# Mutating a minibinder against a Planctomycetota protein

The target was a Planctomycetota protein annotated "Signal peptide prediction", or possibly one domain of it.

Target sequence: MRLLCNTLGIVWASPYTLLGLVIGAVGLCTGGRSRRRGRTIEFYGGAVKWLLHRLPHGQFTLALTLGHTILGQTDASLDIARDHELVHVRQFERWGPFMGPAYLLASLYLWLTGRRPYRDNPFERQAYDETGDD

Starting binder: SERAFERLKRSAVRIAREFHKDAGGESEVAKRFLRYVEEAAEEDDADEFRRRLREFRDELEEDGDPDDEDAEMILAGLALFLSQYRRLQQ

Backbone model:
């Protein structure tokens, strides 16, 4: 049962996983590294770090999840962020191709209503609530 | 374990230094974060290290400009540091 559910989640999230794999592969070609962790693959350094720095406030972004790939600035940033990003992996498994639009629409709504687009986003709040400090 | 705590401290200092360097030295919140983490890293007691990081988080949330997106991202990273400390206790 768990193997079948994991396989269905991988297929459902595959558009984002493929995008992450392309970015990670470019990272490997540019001096980056990868690590396999369970059903996920982590990439860091090289073009992956460069890409993260191109995002708004990306110099402070430790890691980013795309499907079953996790893109980090360094190995230390991945070690710190892994549990949080695993919640996002599960969100991609649930929402599949709709994860991107759902996240962005939630952030847009929050921004338009004067709230915090990242900290108040339901997807981010879930990740912090499940892994948060007691 | 003490080895895991020392590794967490080194990771926190390294990340804070990367934040300061990547901001080009122009982000006052990144500078404050680095100073706080370096001071906290002098502690050998994991509970005191955690307390200092919570203190900085509370200061930044209390005094922070809600439009300061650098502070928002540093708060997000700080939450991740604190959660890793909790996992060390398990």
């Amino acid at each position: 049962m768990r193997l079948l559910c994991n396989t269905l989640g991988i297929v459902w999230a595959s558009p984002y996983t493929l995008l992450g794999l392309v970015i990670g592969a470019v990272g490997l070609c540019t001096g980056g590294r990868s690590r396999r962790r369970g059903r996920t693959i982590e990439f860091y350094g090289g073009a992956v770090k460069w890409l993260l720095h191109r995002l708004p406030h990306g110099q402070f972004t430790l890691a980013l999840t795309l499907g079953h790939t996790i893109l980090g600035q360094t190995d230390a940033s991945l070690d710190i962020a892994r549990d949080h990003e695993l919640v996002h992996v599960r969100q991609f498994e649930r929402w599949g191709p709709f994860m991107g639009p759902a996240y962005l629409l939630a952030s847009l709504y929050l921004w338009l209503t004067g709230r915090r687009p990242y900290r108040d986003n339901p997807f981010e709040r879930q990740a912090y609530d499940e892994t948060g400090d007691d | 374990s003490e080895r895991a705590f020392e590794r967490l401290k080194r990771s926190a200092v390294r990340i804070a230094r990367e934040f300061h360097k990547d901001a080009g030295g122009e982000s006052e919140v990144a500078k404050r974060f680095l100073r706080y983490v370096e001071e906290a890293a002098e502690e050998d007691d994991a509970d005191e290290f955690r307390r200092r990081l919570r203190e900085f988080r509370d200061e930044l949330e209390e005094d922070g400009d809600p439009d300061d997106e650098d502070a928002e991202m540093i708060l997000a990273g700080l939450a991740l540091f604190l959660s890793q400390y909790r996992r060390l206790q398990q």

All structures and binding outcomes here were computed from modelled interfaces, and none was measured.

## Glutamate at 15, asparagine at 80

With glutamate in place of Ile15 and asparagine in place of Leu80, predicted binding was weaker, so the starting design remained the incumbent. The mutant could not be placed reliably. Ile15 had rested against target Leu62, Ala76 and Ile80, and Leu80 against target Ala81, His84 and Tyr128. Polar replacements probably suited these largely hydrophobic patches poorly.

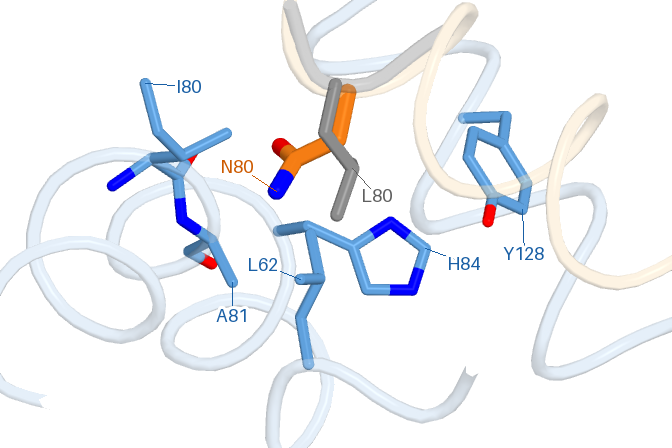
Asparagine (orange) in place of binder Leu80 (gray), overlaid on the earlier pose, with target Ala81, His84 and Tyr128 (blue). In every panel, a dashed line is a polar contact in that particular model; only those that persist from model to model count as bonds in the text.

## Alanine at 22, tyrosine at 50, lysine at 79

The binder received alanine in place of Asp22, tyrosine in place of Arg50 and lysine in place of Ala79. Modelled binding improved, making this the incumbent. Position 22 lost its hydrogen bond to target His53, position 50 lost its salt bridge to target Asp133, and Lys79 sat near the like-charged target Arg119. Binder Arg86 newly paired with target Asp134, but the contacts did not clearly explain the gain.

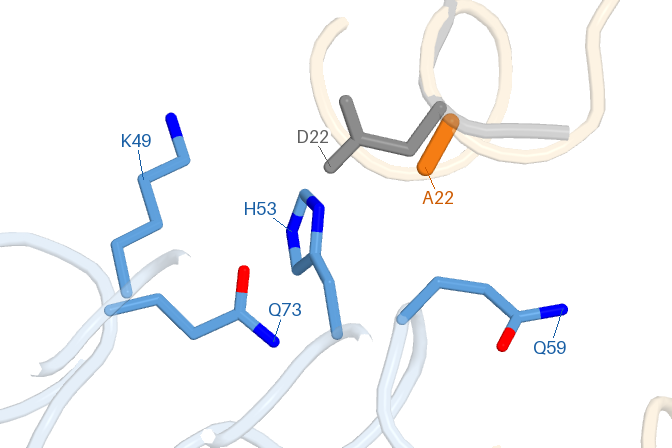
Alanine in place of binder Asp22, near target His53 and Gln59.

## Histidine at 14, lysine at 84

With histidine in place of Arg14 and lysine in place of Gln84, predicted binding came out about equal, and the incumbent stayed. His14 gave up the salt bridge to target Asp75, while Lys84 traded contacts with target Ile80 and Asp83 for a hydrogen bond to target Asp79's backbone. The lost contacts seemed dispensable.

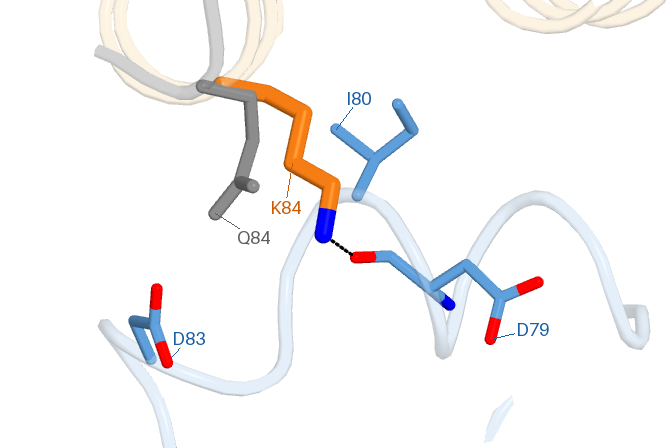
Lysine in place of binder Gln84, near target Asp79, Ile80 and Asp83.

## Aspartate at 18, glycine at 83

For aspartate in place of Glu18 and glycine in place of Ser83, the prediction was better binding, and both were kept. The smaller residues dropped a salt bridge to target Lys49 and a hydrogen bond to target Thr131, respectively. Binder Tyr50 and Arg57 now engaged target Asp133, so the benefit may have been indirect.

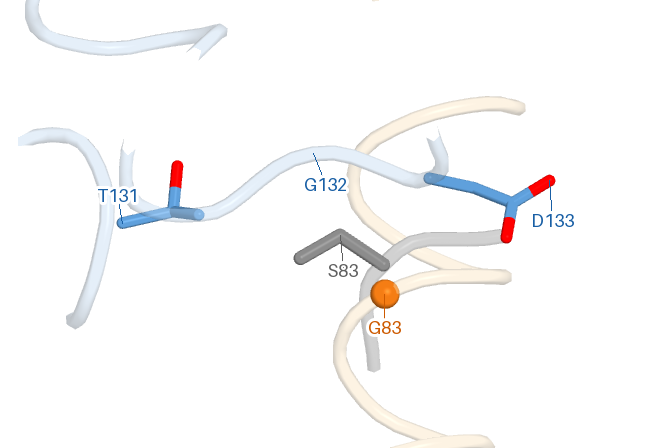
Glycine in place of binder Ser83, beside target Thr131, Gly132 and Asp133.

## Lysine at 18, leucine at 22, methionine at 84

Judged against the incumbent, a mutant with lysine in place of Asp18, leucine in place of Ala22 and methionine in place of Gln84 had a far looser predicted hold and was discarded. No dependable pose emerged. Lys18 might have been repelled by target Lys49, and methionine could not repeat Gln84's hydrogen bond to target Asp79's backbone, but the cause remained unclear.

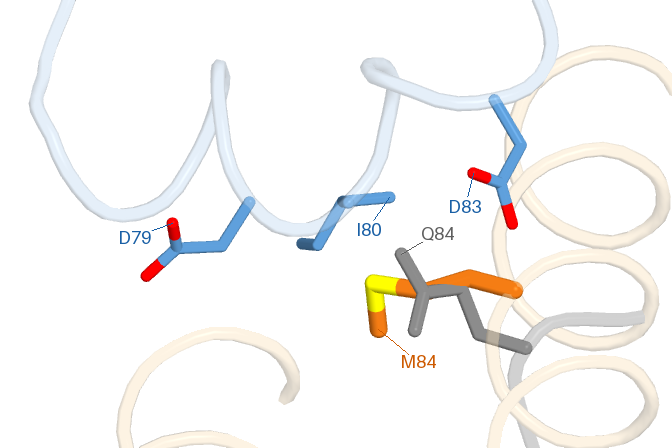
Methionine in place of binder Gln84, with target Asp79, Ile80 and Asp83.

## Aspartate at 20, lysine at 54, arginine at 62, leucine at 76

Aspartate in place of His20, lysine in place of Arg54, arginine in place of Glu62 and leucine in place of Ala76 gave stronger predicted binding and a new incumbent. Only Leu76 touched the target consistently, reaching target Tyr118 as well as Tyr128. Extra hydrophobic surface against these rings was a plausible, though not isolated, cause.

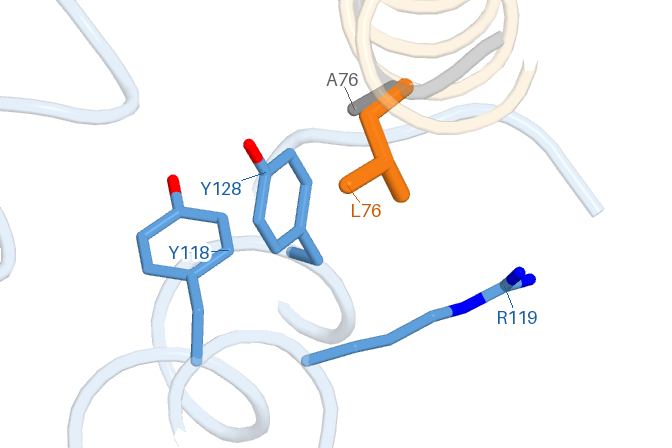
Leucine in place of binder Ala76, among target Tyr118, Arg119 and Tyr128.

## Methionine at 15, phenylalanine at 80, leucine at 81, threonine at 86

This mutant carried methionine in place of Ile15, phenylalanine in place of Leu80, leucine in place of Phe81 and threonine in place of Arg86. Modelled binding was severely impaired, and it was dropped. Met15 lost target Ala76 and Ser77, Phe80 exchanged target Tyr128 for Leu62, and Leu81 still met target Ile80. Thr86 abandoned the target's Gly132–Asp134 loop. Poorer shape fit and lost polar contacts may both have mattered.

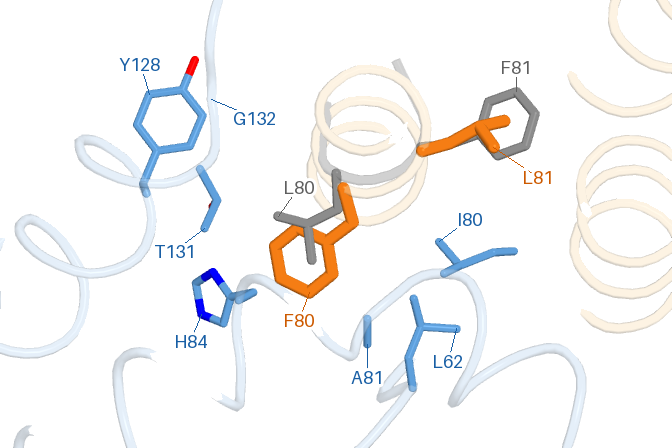
Phenylalanine and leucine in place of binder Leu80 and Phe81, near target Leu62, Ile80, His84 and Tyr128.

## Arginine at 72 and 79

With arginine in place of both Glu72 and Lys79, predicted binding came out weaker than for the incumbent, which stayed. Glu72 had formed salt bridges with target Arg116 and Arg119, whereas Arg72 only grazed the latter. Arg79 remained near target Arg119, so this basic patch had probably become too positive.

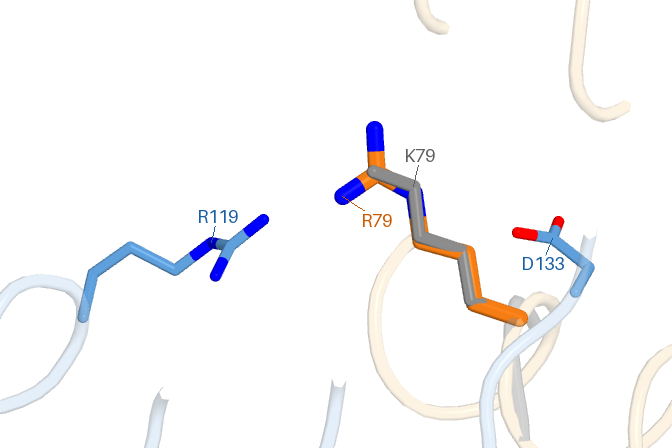
Arginine in place of binder Lys79, near target Arg119 and Asp133.

## Methionine at 14, aspartate at 72

Under methionine in place of Arg14 and aspartate in place of Glu72, computed binding held steady, and neither was adopted. Met14 still touched target Ala76, and losing the bridge to target Asp75 again seemed tolerable. The shorter Asp72 missed target Arg116 but still paired with Arg119, suggesting that charge mattered more than length.

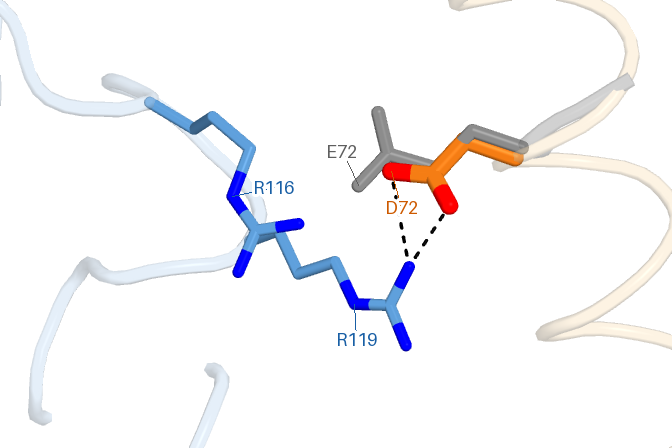
Aspartate in place of binder Glu72, near target Arg116 and Arg119.

## Phenylalanine at 50, tyrosine at 76

Phenylalanine in place of Tyr50 and tyrosine in place of Leu76 loosened the predicted hold, so the incumbent stood. Position 50 had no lasting target contact either way. Tyr76 hydrogen-bonded to target His84 and Glu124 but left Tyr118. Those bonds may not have repaid the cost of burying a hydroxyl and losing leucine's fit.

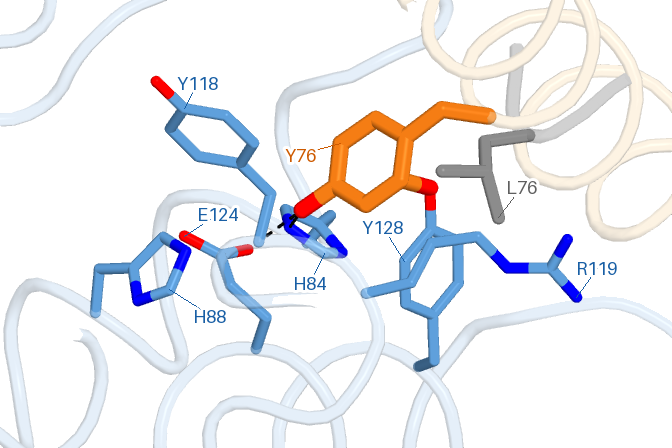
Tyrosine in place of binder Leu76, with target His84, Tyr118, Glu124 and Tyr128.

## Glutamine at 18, tyrosine at 57

Glutamine in place of Asp18 and tyrosine in place of Arg57 were predicted to bind more weakly than the incumbent and were not kept. Gln18 gained a hydrogen bond to target Thr74, but Tyr57 lost arginine's salt bridge to target Asp133. Removing positive charge beside that acidic tail may have outweighed the gain.

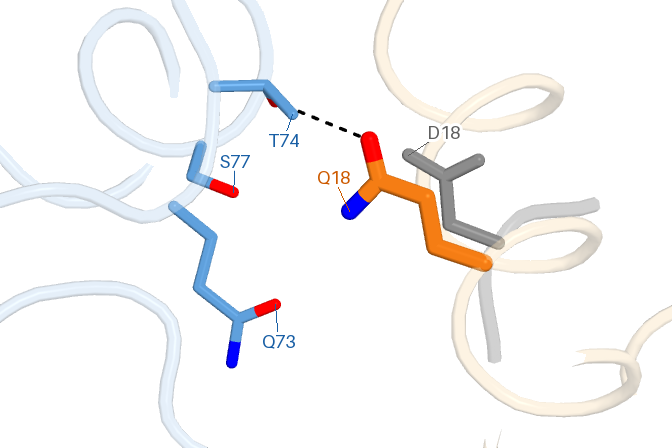
Glutamine in place of binder Asp18, near target Gln73, Thr74 and Ser77.

## Asparagine at 11, glutamate at 14, isoleucine at 19

The binder took asparagine in place of Ser11, glutamate in place of Arg14 and isoleucine in place of Phe19. Modelled binding fell sharply, leaving the incumbent unchanged. Asn11 lost target Ile80, and Glu14 put an acid where arginine had paired with target Asp75. Ile19 kept target Phe60 but lost Leu62, possibly leaving that hydrophobic surface underfilled.

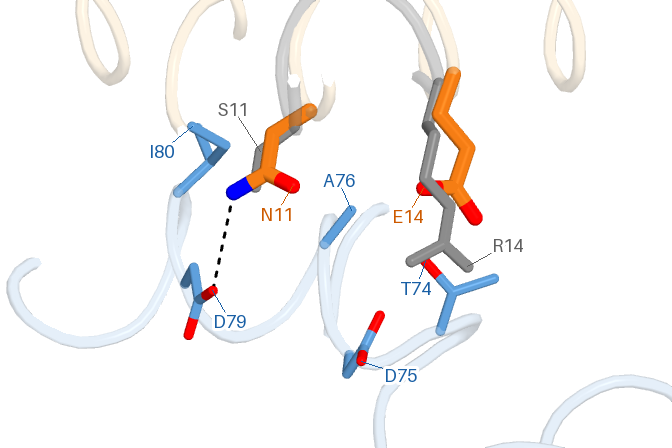
Asparagine and glutamate in place of binder Ser11 and Arg14, near target Asp75, Ala76, Asp79 and Ile80.

## Tryptophan at 19, valine at 81, isoleucine at 83

With tryptophan in place of Phe19, valine in place of Phe81 and isoleucine in place of Gly83, predicted binding came out stronger, and this mutant became the incumbent. Trp19 still covered target Phe60 and Leu62, and Val81 still met target Ile80. Ile83 nestled against target Tyr128, Thr131 and Asp133, where glycine had offered little. Fuller packing probably helped, as may binder Lys79's new salt bridge to target Asp133.

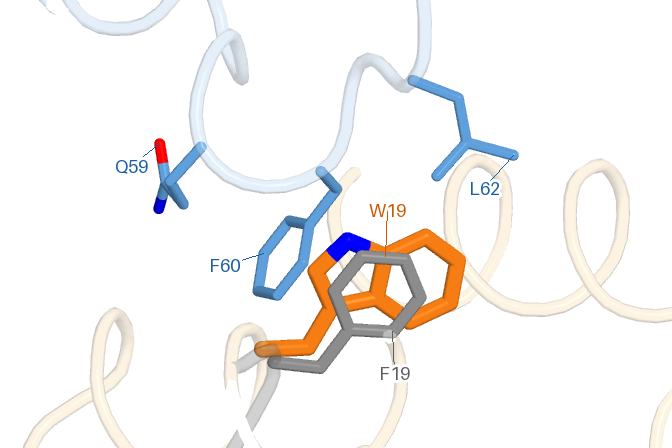
Tryptophan in place of binder Phe19, beside target Gln59, Phe60 and Leu62.

## Tryptophan at 8, tyrosine at 12, glutamine at 22

For tryptophan in place of Leu8, tyrosine in place of Ala12 and glutamine in place of Ala22, the prediction was much poorer binding, and all were discarded. Gln22 added contact with target His53. Both new rings pressed on target Ile80, while binder Ser11 lost its target contacts, suggesting that their bulk had pushed this part of the first helix away.

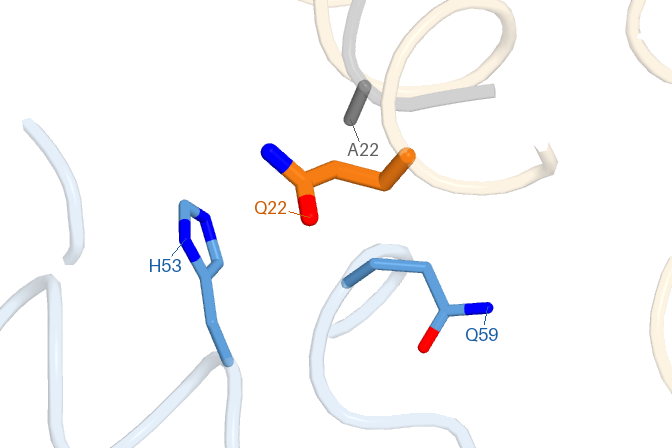
Glutamine in place of binder Ala22, beside target His53 and Gln59.

## Tyrosine at 15, threonine at 74

Judged against the incumbent, tyrosine in place of Ile15 and threonine in place of Ile74 gave a far looser predicted hold and were rejected. Tyr15 lost target Ala76 and Ser77, and binder Trp19 slipped off target Leu62. The new threonine lost isoleucine's contact with target Phe60. The hydrophobic cluster had apparently been disturbed from both sides.

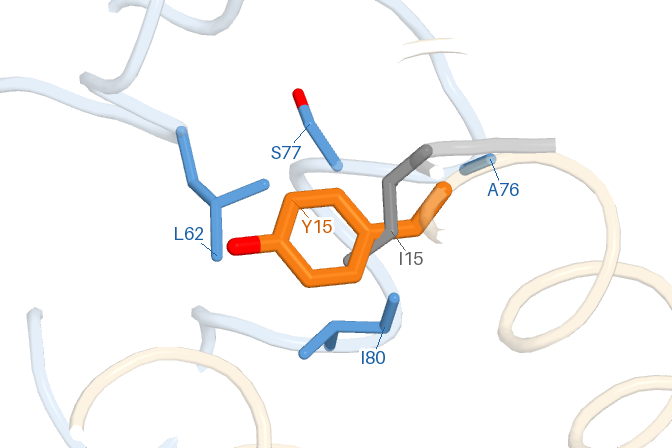
Tyrosine in place of binder Ile15, among target Leu62, Ala76, Ser77 and Ile80.

## Asparagine at 11, tyrosine at 22

Asparagine in place of Ser11 and tyrosine in place of Ala22 strengthened predicted binding, and both were carried forward. Asn11 stayed against target Ala76 and Ile80 but lost serine's hydrogen bond to target Asp79. Alanine had reached only target Gln59, whereas Tyr22 also lay against His53 and Lys49, hydrogen-bonding to the latter. That broad, polar-tipped ring was the likelier contributor.

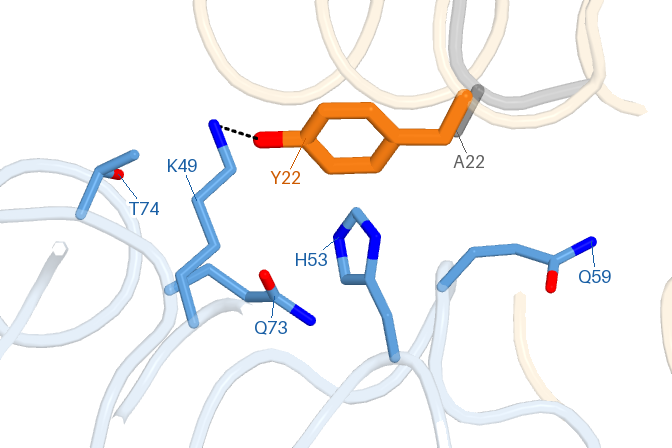
Tyrosine in place of binder Ala22, with target Lys49, His53 and Gln59.

## Asparagine at 19, tryptophan at 81

The binder received asparagine in place of Trp19 and tryptophan in place of Val81. Modelled binding deteriorated greatly, and the incumbent stayed. Like isoleucine earlier, Asn19 touched target Phe60 without reaching Leu62, suggesting that spanning them took an aromatic ring. Trp81 still met target Ile80 but may have crowded it.

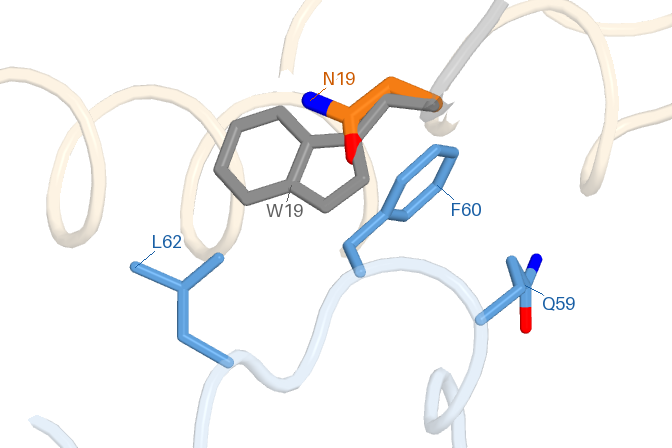
Asparagine in place of binder Trp19, near target Gln59, Phe60 and Leu62.

## What the predictions favored

The best design was the incumbent that gained Asn11 and Tyr22. It had a confidently modelled interface and was predicted to bind far better than the start.

Final binder: SERAFERLKRNAVRIARDWDKYAGGESEVAKRFLRYVEEAAEEDDADEFYRRLKEFRDELERDGDPDDEDAEMILLGLKLVLIQYRRLQQ

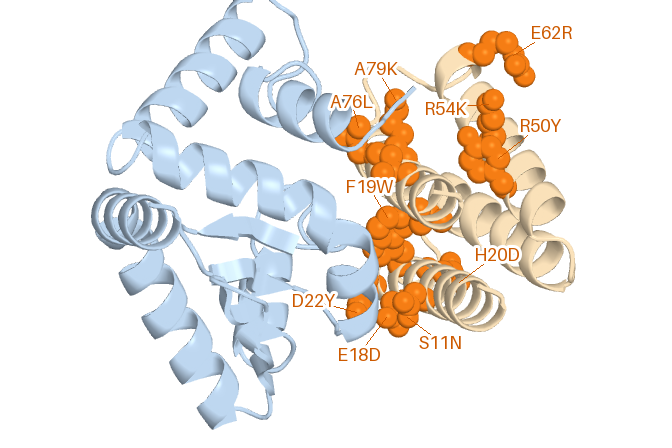
The final complex, with the target pale blue, the binder pale orange and side chains differing from the start as orange spheres.

Mutations always came in groups, so these preferences were inferred. The predictions favored hydrophobic cover for the target's Phe60, Leu62 and Ile80, supplied by binder Ile15, an aromatic at 19, Ile74 and Val81. They also favored aliphatic binder residues (Leu76, Leu80 and Ile83) around target Tyr128, and binder Tyr22 against target Lys49, His53 and Gln59.

At the edges, they favored an acid at binder position 72, facing target Arg119, and basic residues at binder positions 57, 79 and 86, near target Asp133 and Asp134. Binder Arg14 and Gln84 appeared more replaceable.

The predictions argued against polar or reshaped side chains at binder positions 15 and 80, losing the ring at 19, large rings at 8 and 12, and reversing the charge at 72. Extra hydrogen bonds did not rescue mutants that gave up good packing or charge pairing.